Fitting a nanobody to a mycobacterial DUF4226 protein

The starting design is a 122-residue nanobody, modelled against a mostly helical patch of a DUF4226 domain-containing protein from Mycolicibacterium.

Target: MAGQSSEPSGSIPEHEDRLVARNAKISAADRELEDIITGAYENAVNSKARLTRISEEIEQRAAAQESLPDDSPMVGRELHQFLLAKQQEIAKIVTDAAADAAARRDRLRQLSFDDSTSPQA

Starting nanobody: QVQLVESGGGSVQAGGSLRLSCAASGSFSIILGMGWYRQAPGKQRELVAAIALLGETKYADFVKGRFTISRDNAKNTVYLQMNSLKPEDTAVYYCKAVIPNPGGRRGTIAYWGQGTQVTVSS

Co-folded model of the target and the binder:
Amino acid sequence: MAGQSSEPSGSIPEHEDRLVARNAKISAADRELEDIITGAYENAVNSKARLTRISEEIEQRAAAQESLPDDSPMVGRELHQFLLAKQQEIAKIVTDAAADAAARRDRLRQLSFDDSTSPQA
Amino acid sequence: QVQLVESGGGSVQAGGSLRLSCAASGSFSIILGMGWYRQAPGKQRELVAAIALLGETKYADFVKGRFTISRDNAKNTVYLQMNSLKPEDTAVYYCKAVIPNPGGRRGTIAYWGQGTQVTVSS
Repeated sequence: MAGQSSEPSGSIPEHEDRLVARNAKISAADRELEDIITGAYENAVNSKARLTRISEEIEQRAAAQESLPDDSPMVGRELHQFLLAKQQEIAKIVTDAAADAAARRDRLRQLSFDDSTSPQA
Repeated sequence: QVQLVESGGGSVQAGGSLRLSCAASGSFSIILGMGWYRQAPGKQRELVAAIALLGETKYADFVKGRFTISRDNAKNTVYLQMNSLKPEDTAVYYCKAVIPNPGGRRGTIAYWGQGTQVTVSS
């Protein structure tokens, strides 16, 4: 947060407005950079948590399967349906993570910290 | 509690080089990003360069390839190699680190160093 409490002696209003606009742009760009970094971290943590939960569910299903008859047709069908559902969940997590990473990369690429309007003197 | 200590500043003639270092210490799990900012007398603080945990970098346009940011994750240290220095690069250079909020799962905290003076004479 930058305070603009003083004016240069004899200042022209458009000069002061241009400096204030430049400072606001730099501050917003820094905040956007922090948001990109923070969001990437939080999404990675969330994706890892979702994949960990799926891994635990698969492990629990495998343990339960060991206590069932090996050649029951109903058990085989239920296992197949379970694994298909987990595959779909994993595919969605991967797709969401890739889309988020691409969007954040684009935001970073578009971010500007430079003031293209140089003072003339 | 995180502390950032800058070093490597000083006076140099135009065209010269300096290498700034910033070491992070204290209690933290990971540093998500580090960067260098500068503030000249009468101007606002501005980004010079930033580097994220995985090595992705961003530079201000005025750098124009003259400066290089790098980090040593084992030492929790970020460096700014400054070449082809100009009098307009004269400023106090500040280190910034972005670290996850230790008390919650959302958000980050930014920490700042006290700054190191760089003076470039013509």

Numbering is sequential along each chain, with no antibody scheme applied. The nanobody's CDR3 loop lies along the target's E34, T38, Y41 and E42, while CDR1 meets I37 and Y41. CDR2 reaches the target's L108, L111 and F113, and the framework adds contacts at N23 and D30. All structures and binding outcomes here are computed, and none has been measured.

Each step swaps nanobody residues in the parent sequence, meaning the best design so far.

Step 1. What is the expected effect of E56R/K58R/R106E/A110S on binding? The nanobody's E56 rests on target L108, while K58 hydrogen-bonds to the backbone of target L108 and L111 and lies against F113. R106 and A110 only graze target E42 and E34.

Prediction: Much weaker binding, with no reliable pose. Arginine may fit poorly where K58 meets the backbone, and E106 could repel target E42, but the swaps cannot be judged separately.

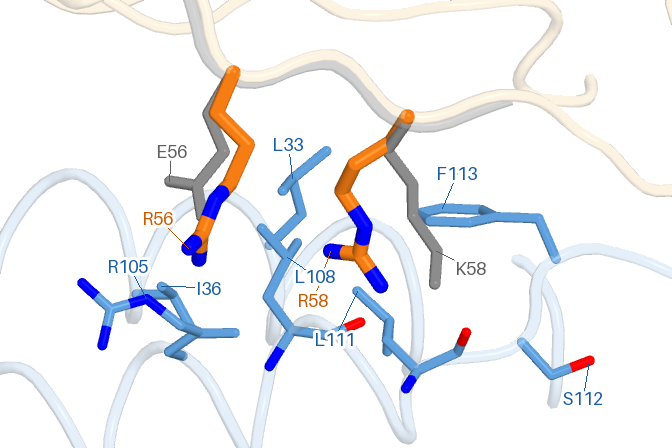
K58R and E56R near target R105, L108, L111 and F113, with old side chains in gray, new ones in orange and target residues in blue. Here and below, any dashes link polar atoms that lie close in one sampled model; some don't hold up in repeat predictions, and the text doesn't count them.

Step 2. What should T108L do to binding strength? The nanobody's T108 sits against target T38 and hydrogen-bonds to it.

Prediction: Probably weaken it greatly. The model finds no convincing complex. Leucine is bulkier and has no hydroxyl, so it likely suits this polar contact poorly.

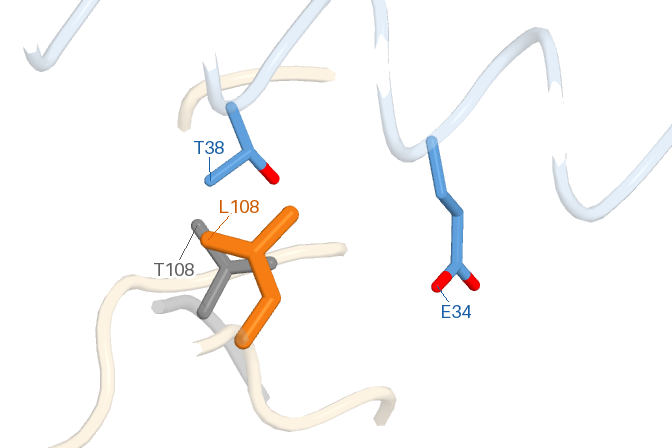
T108L beside target E34 and T38.

Step 3. How does A50G/K58R/K96F/T108I affect the bound state? The nanobody's A50 brushes target L33, and K96 forms salt bridges with target D30 and E34. K58 holds the target backbone, and T108 bonds to T38.

Prediction: The bound state is strongly destabilised, and its pose is uncertain. Phenylalanine cannot pair with acids and isoleucine lacks a hydroxyl, though neither can be singled out.

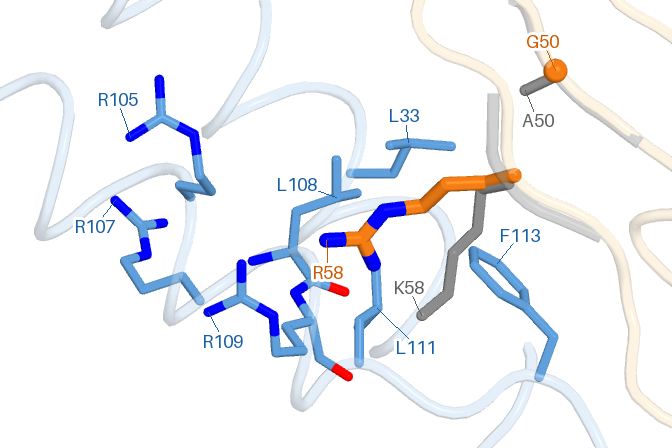
K58R and A50G near target L33, L108, L111 and F113.

Step 4. Does K58I/K96H/R106M bind more or less avidly than the parent sequence? The nanobody's lysines engage the target backbone and the acidic D30 and E34, while R106 skims target E42.

Prediction: Far less avidly, with no dependable pose. Isoleucine has no side-chain hydrogen-bond donor, and histidine is shorter than lysine and mostly neutral, so both lysine sites may suffer.

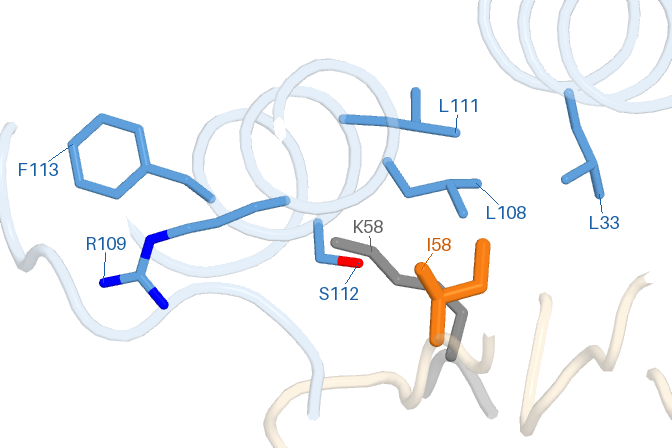
K58I among target L33, L108, L111 and F113.

Step 5. Does T108S make the nanobody stickier? The outgoing threonine both touches and hydrogen-bonds to target T38.

Prediction: Yes, stickier. Serine keeps both interactions, the pose shifts, and the nanobody's I30 now meets target Y41. Together with the leucine result, this suggests that the site prefers a small side chain with a hydroxyl. T108S joins the parent sequence.

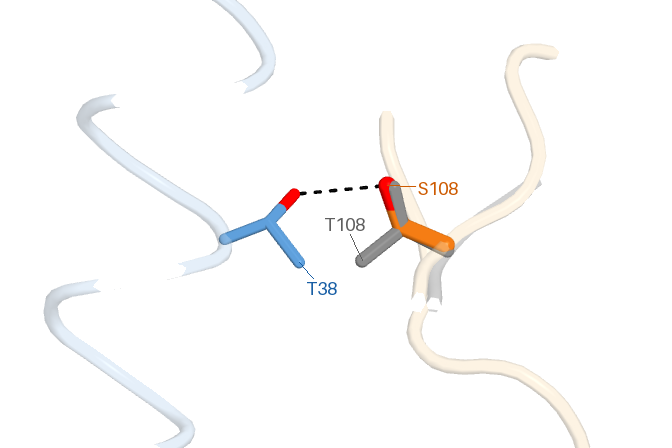
T108S next to target T38.

Step 6. Gain, loss or no change from R106K? The nanobody's R106 makes only glancing contact with target E42.

Prediction: Essentially no change. The pose moves, but lysine's contact with E42 is just as faint, and the preserved positive charge may explain the tie. The parent sequence keeps R106.

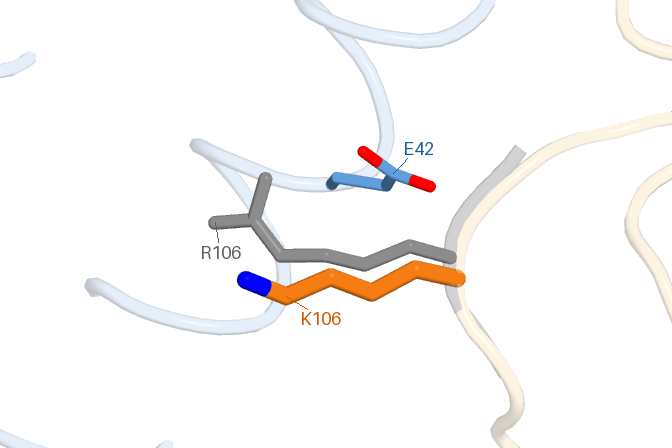
R106K near target E42.

Step 7. What effect is expected from L32T/K96G/G107L? The nanobody's L32 leans on target T38 and Y41, K96 pairs with D30 and E34, and the backbone of G107 hydrogen-bonds to target E42.

Prediction: Sharply diminished binding, with no trustworthy pose. Losing the lysine's charge is a plausible cause, as are reduced packing at position 32 and a crowded loop at 107.

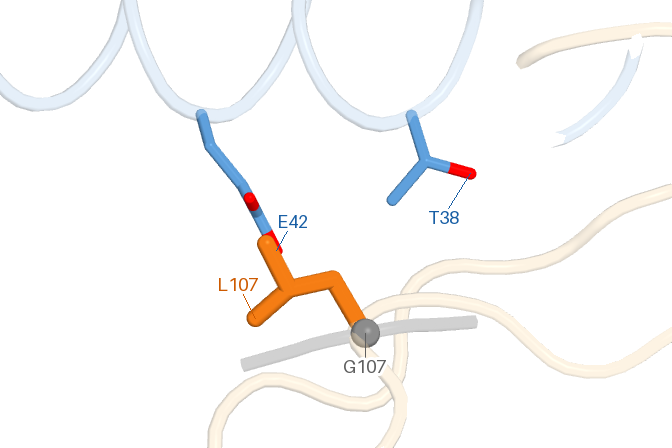
G107L beside target T38 and E42.

Step 8. What might E56D/V98A/G107N do to the strength of binding? The nanobody's E56 touches target L108, V98 rests on target I37, and G107 bonds through its backbone to E42.

Prediction: Probably weaken it a great deal. No clear pose emerges. The shorter side chains may fall short of their partners, or the loop may need glycine's flexibility at 107.

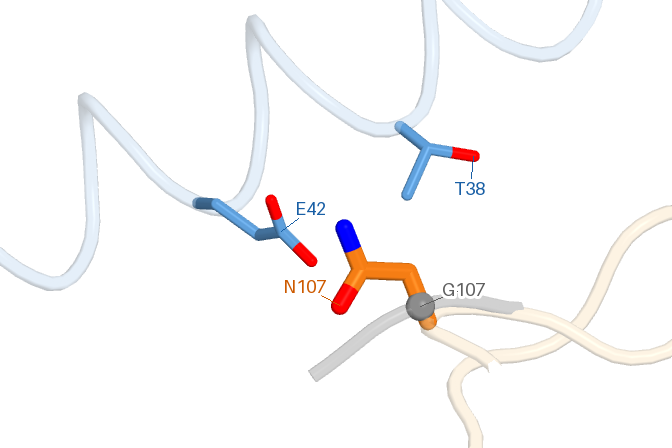
G107N beside target T38 and E42.

Step 9. What is the impact of K96L/P100I/S108Q on the bound state? The nanobody's K96 pairs with target D30 and E34, P100 lies against Y41, and S108 bonds to T38.

Prediction: It is heavily destabilised, and the model cannot place the nanobody with confidence. The swaps remove a charge, loosen a proline's hold on the loop and enlarge the residue at 108, any of which could matter.

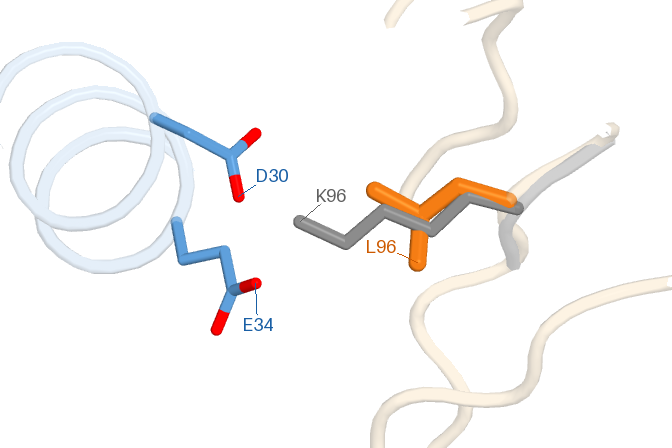
K96L facing target D30 and E34.

Step 10. Is I30S/L32V/V98L a more or less avid binder than the parent sequence? The nanobody's I30 touches target Y41, L32 touches T38 and Y41, and V98 touches I37.

Prediction: More avid. In a shifted pose, S30 and V32 still meet target Y41, and the longer L98 spans E34 and I37. The nanobody's A52 and L53 gain contact with target I37 and Y41, although K58 loses a bond to the backbone of target R109. Redistributing bulk may seat the loops better against the helix. All three swaps carry forward.

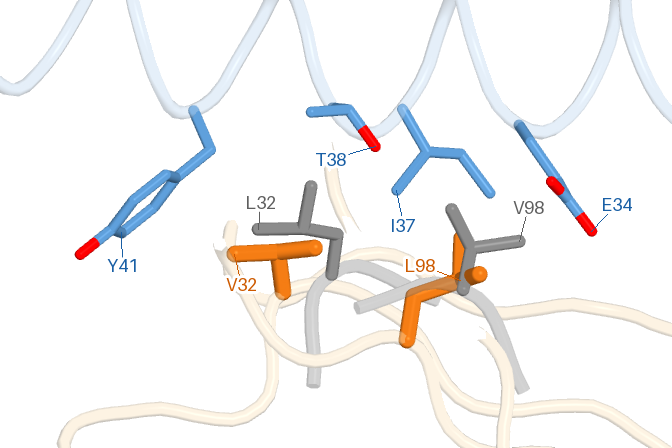
L32V and V98L against target E34, I37, T38 and Y41.

Step 11. Is the nanobody any stickier with L98D? Its L98 lies across target E34 and I37.

Prediction: No, far less sticky, with no credible pose. Aspartate would put a negative charge beside the acidic E34 and offer little to the hydrophobic I37, which likely explains the loss.

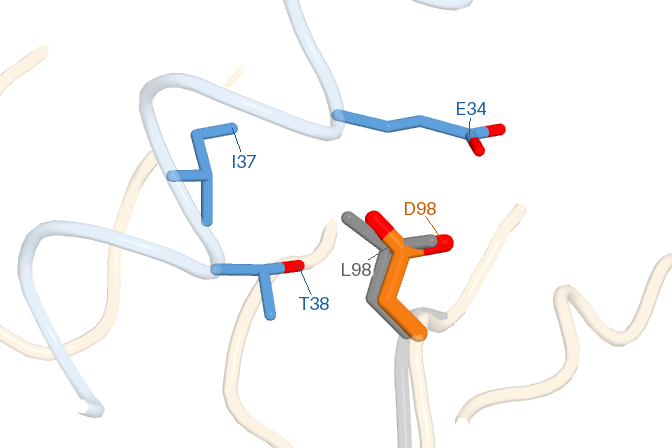
L98D near target E34, I37 and T38.

Step 12. Does V32T/E56A/L98S/S108N bring a gain, a loss or no change? The nanobody's V32 meets target Y41, and E56 now forms a salt bridge with target R105. L98 covers target E34 and I37, and S108 bonds to T38.

Prediction: A large loss, and the pose is unresolved. Two hydrophobic contacts turn polar, a charge pair disappears and position 108 grows, so the cause may well be shared.

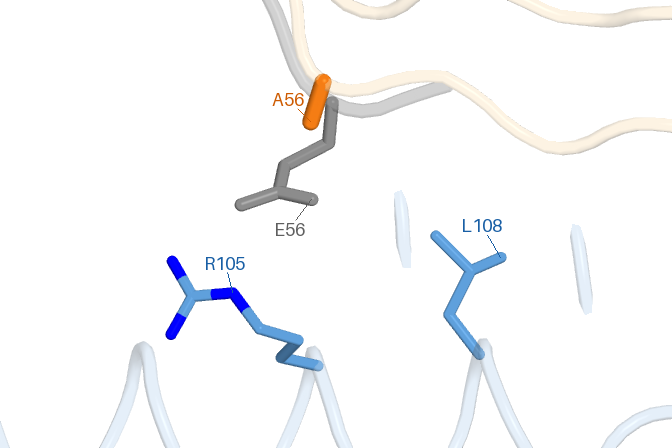
E56A near target R105 and L108.

Step 13. How is A52G/L53S/R106K/I109E expected to affect binding? The nanobody's A52 and L53 rest on target I37 and Y41. R106 forms a salt bridge with target E42 in this pose, and I109 has no consistent partner.

Prediction: Enhanced binding. G52 and S53 only skim their partners, K106 touches target E42 without the salt bridge, and E109 remains unengaged. The nanobody's S30 gains a hydrogen bond to target Y41, and V32 adds contact with I37 and T38, while L98 leaves I37. Trimming CDR2 may let CDR1 settle closer, though no single swap can take the credit. All four enter the parent sequence.

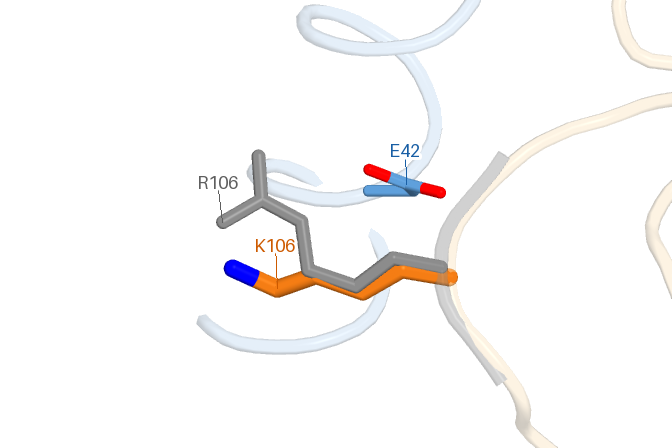
R106K beside target E42.

Step 14. What would A50S/G52I/E109K do to binding strength? The nanobody's A50 sits on target L33, G52 just brushes I37, and E109 makes no lasting contact.

Prediction: Probably weaken it substantially. I52 and L98 both press on target I37, but S50 only grazes L33 and I37, and K109 finds no partner. The nanobody's V32 leaves target T38, Q44 loses its hydrogen bond to N23, and L54 loses its backbone bond to R105. Bulk at 52 may wedge the surfaces apart, although the other swaps could contribute.

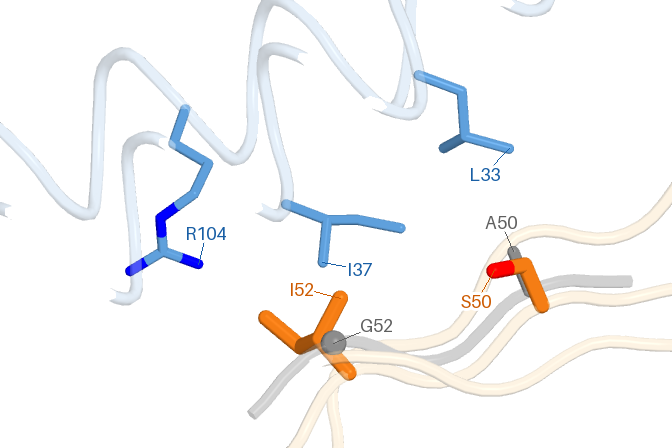
A50S and G52I near target L33, I37 and R104.

Step 15. How does K106H influence the bound state? The nanobody's K106 lies against target E42.

Prediction: Its stability is about the same. Histidine keeps the contact and adds a hydrogen bond to E42, while the nanobody's Q44 loses its bond to target N23, so the changes may cancel. K106 stays.

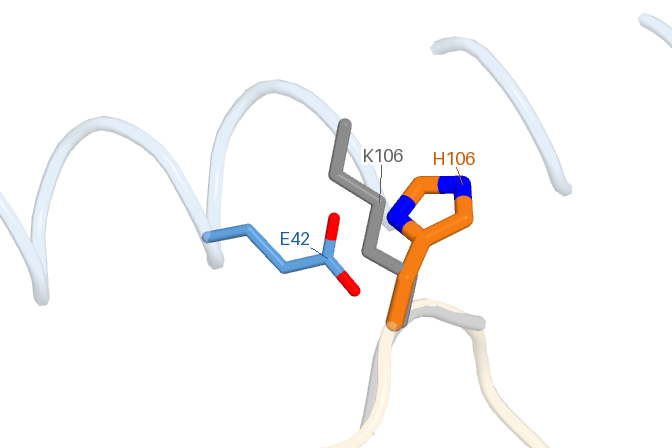
K106H next to target E42.

The best design is the one from step 13, carrying I30S/L32V/A52G/L53S/V98L/R106K/T108S/I109E. Its interface is confidently modelled, and it is predicted to bind far better than the start.

Final nanobody: QVQLVESGGGSVQAGGSLRLSCAASGSFSSIVGMGWYRQAPGKQRELVAAIGSLGETKYADFVKGRFTISRDNAKNTVYLQMNSLKPEDTAVYYCKALIPNPGGRKGSEAYWGQGTQVTVSS

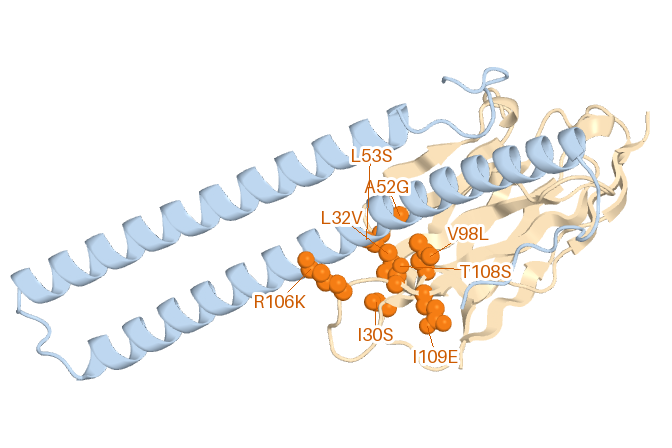
The final complex, with the target in pale blue, the nanobody in pale orange and side chains that differ from the start as orange spheres.

So what does this target want? The predictions most clearly favor a small hydroxyl side chain at nanobody position 108, facing target T38, and a hydrophobic one at 98, near target E34 and I37. Leucine at 108 and aspartate at 98 are each enough to cause a large predicted loss.

The predictions also favor keeping the nanobody's K96 against target D30 and E34, K58 against the backbone from target L108 to L111, G107 beside target E42, and E56 near target R105. Every variant replacing one of these fares much worse, though always with other swaps present. The nanobody's framework supports them, with Y37 bonding to target D30 and L47 resting on L33 and F113.

Around target I37 and Y41, the favored combination is compact: the nanobody's S30, V32, G52 and S53, with P100 retained. Position 106 is more forgiving, with arginine, lysine and histidine all tolerated. Beyond that, the predictions argue against giving up the lysine anchors or adding bulk at 52 and 107.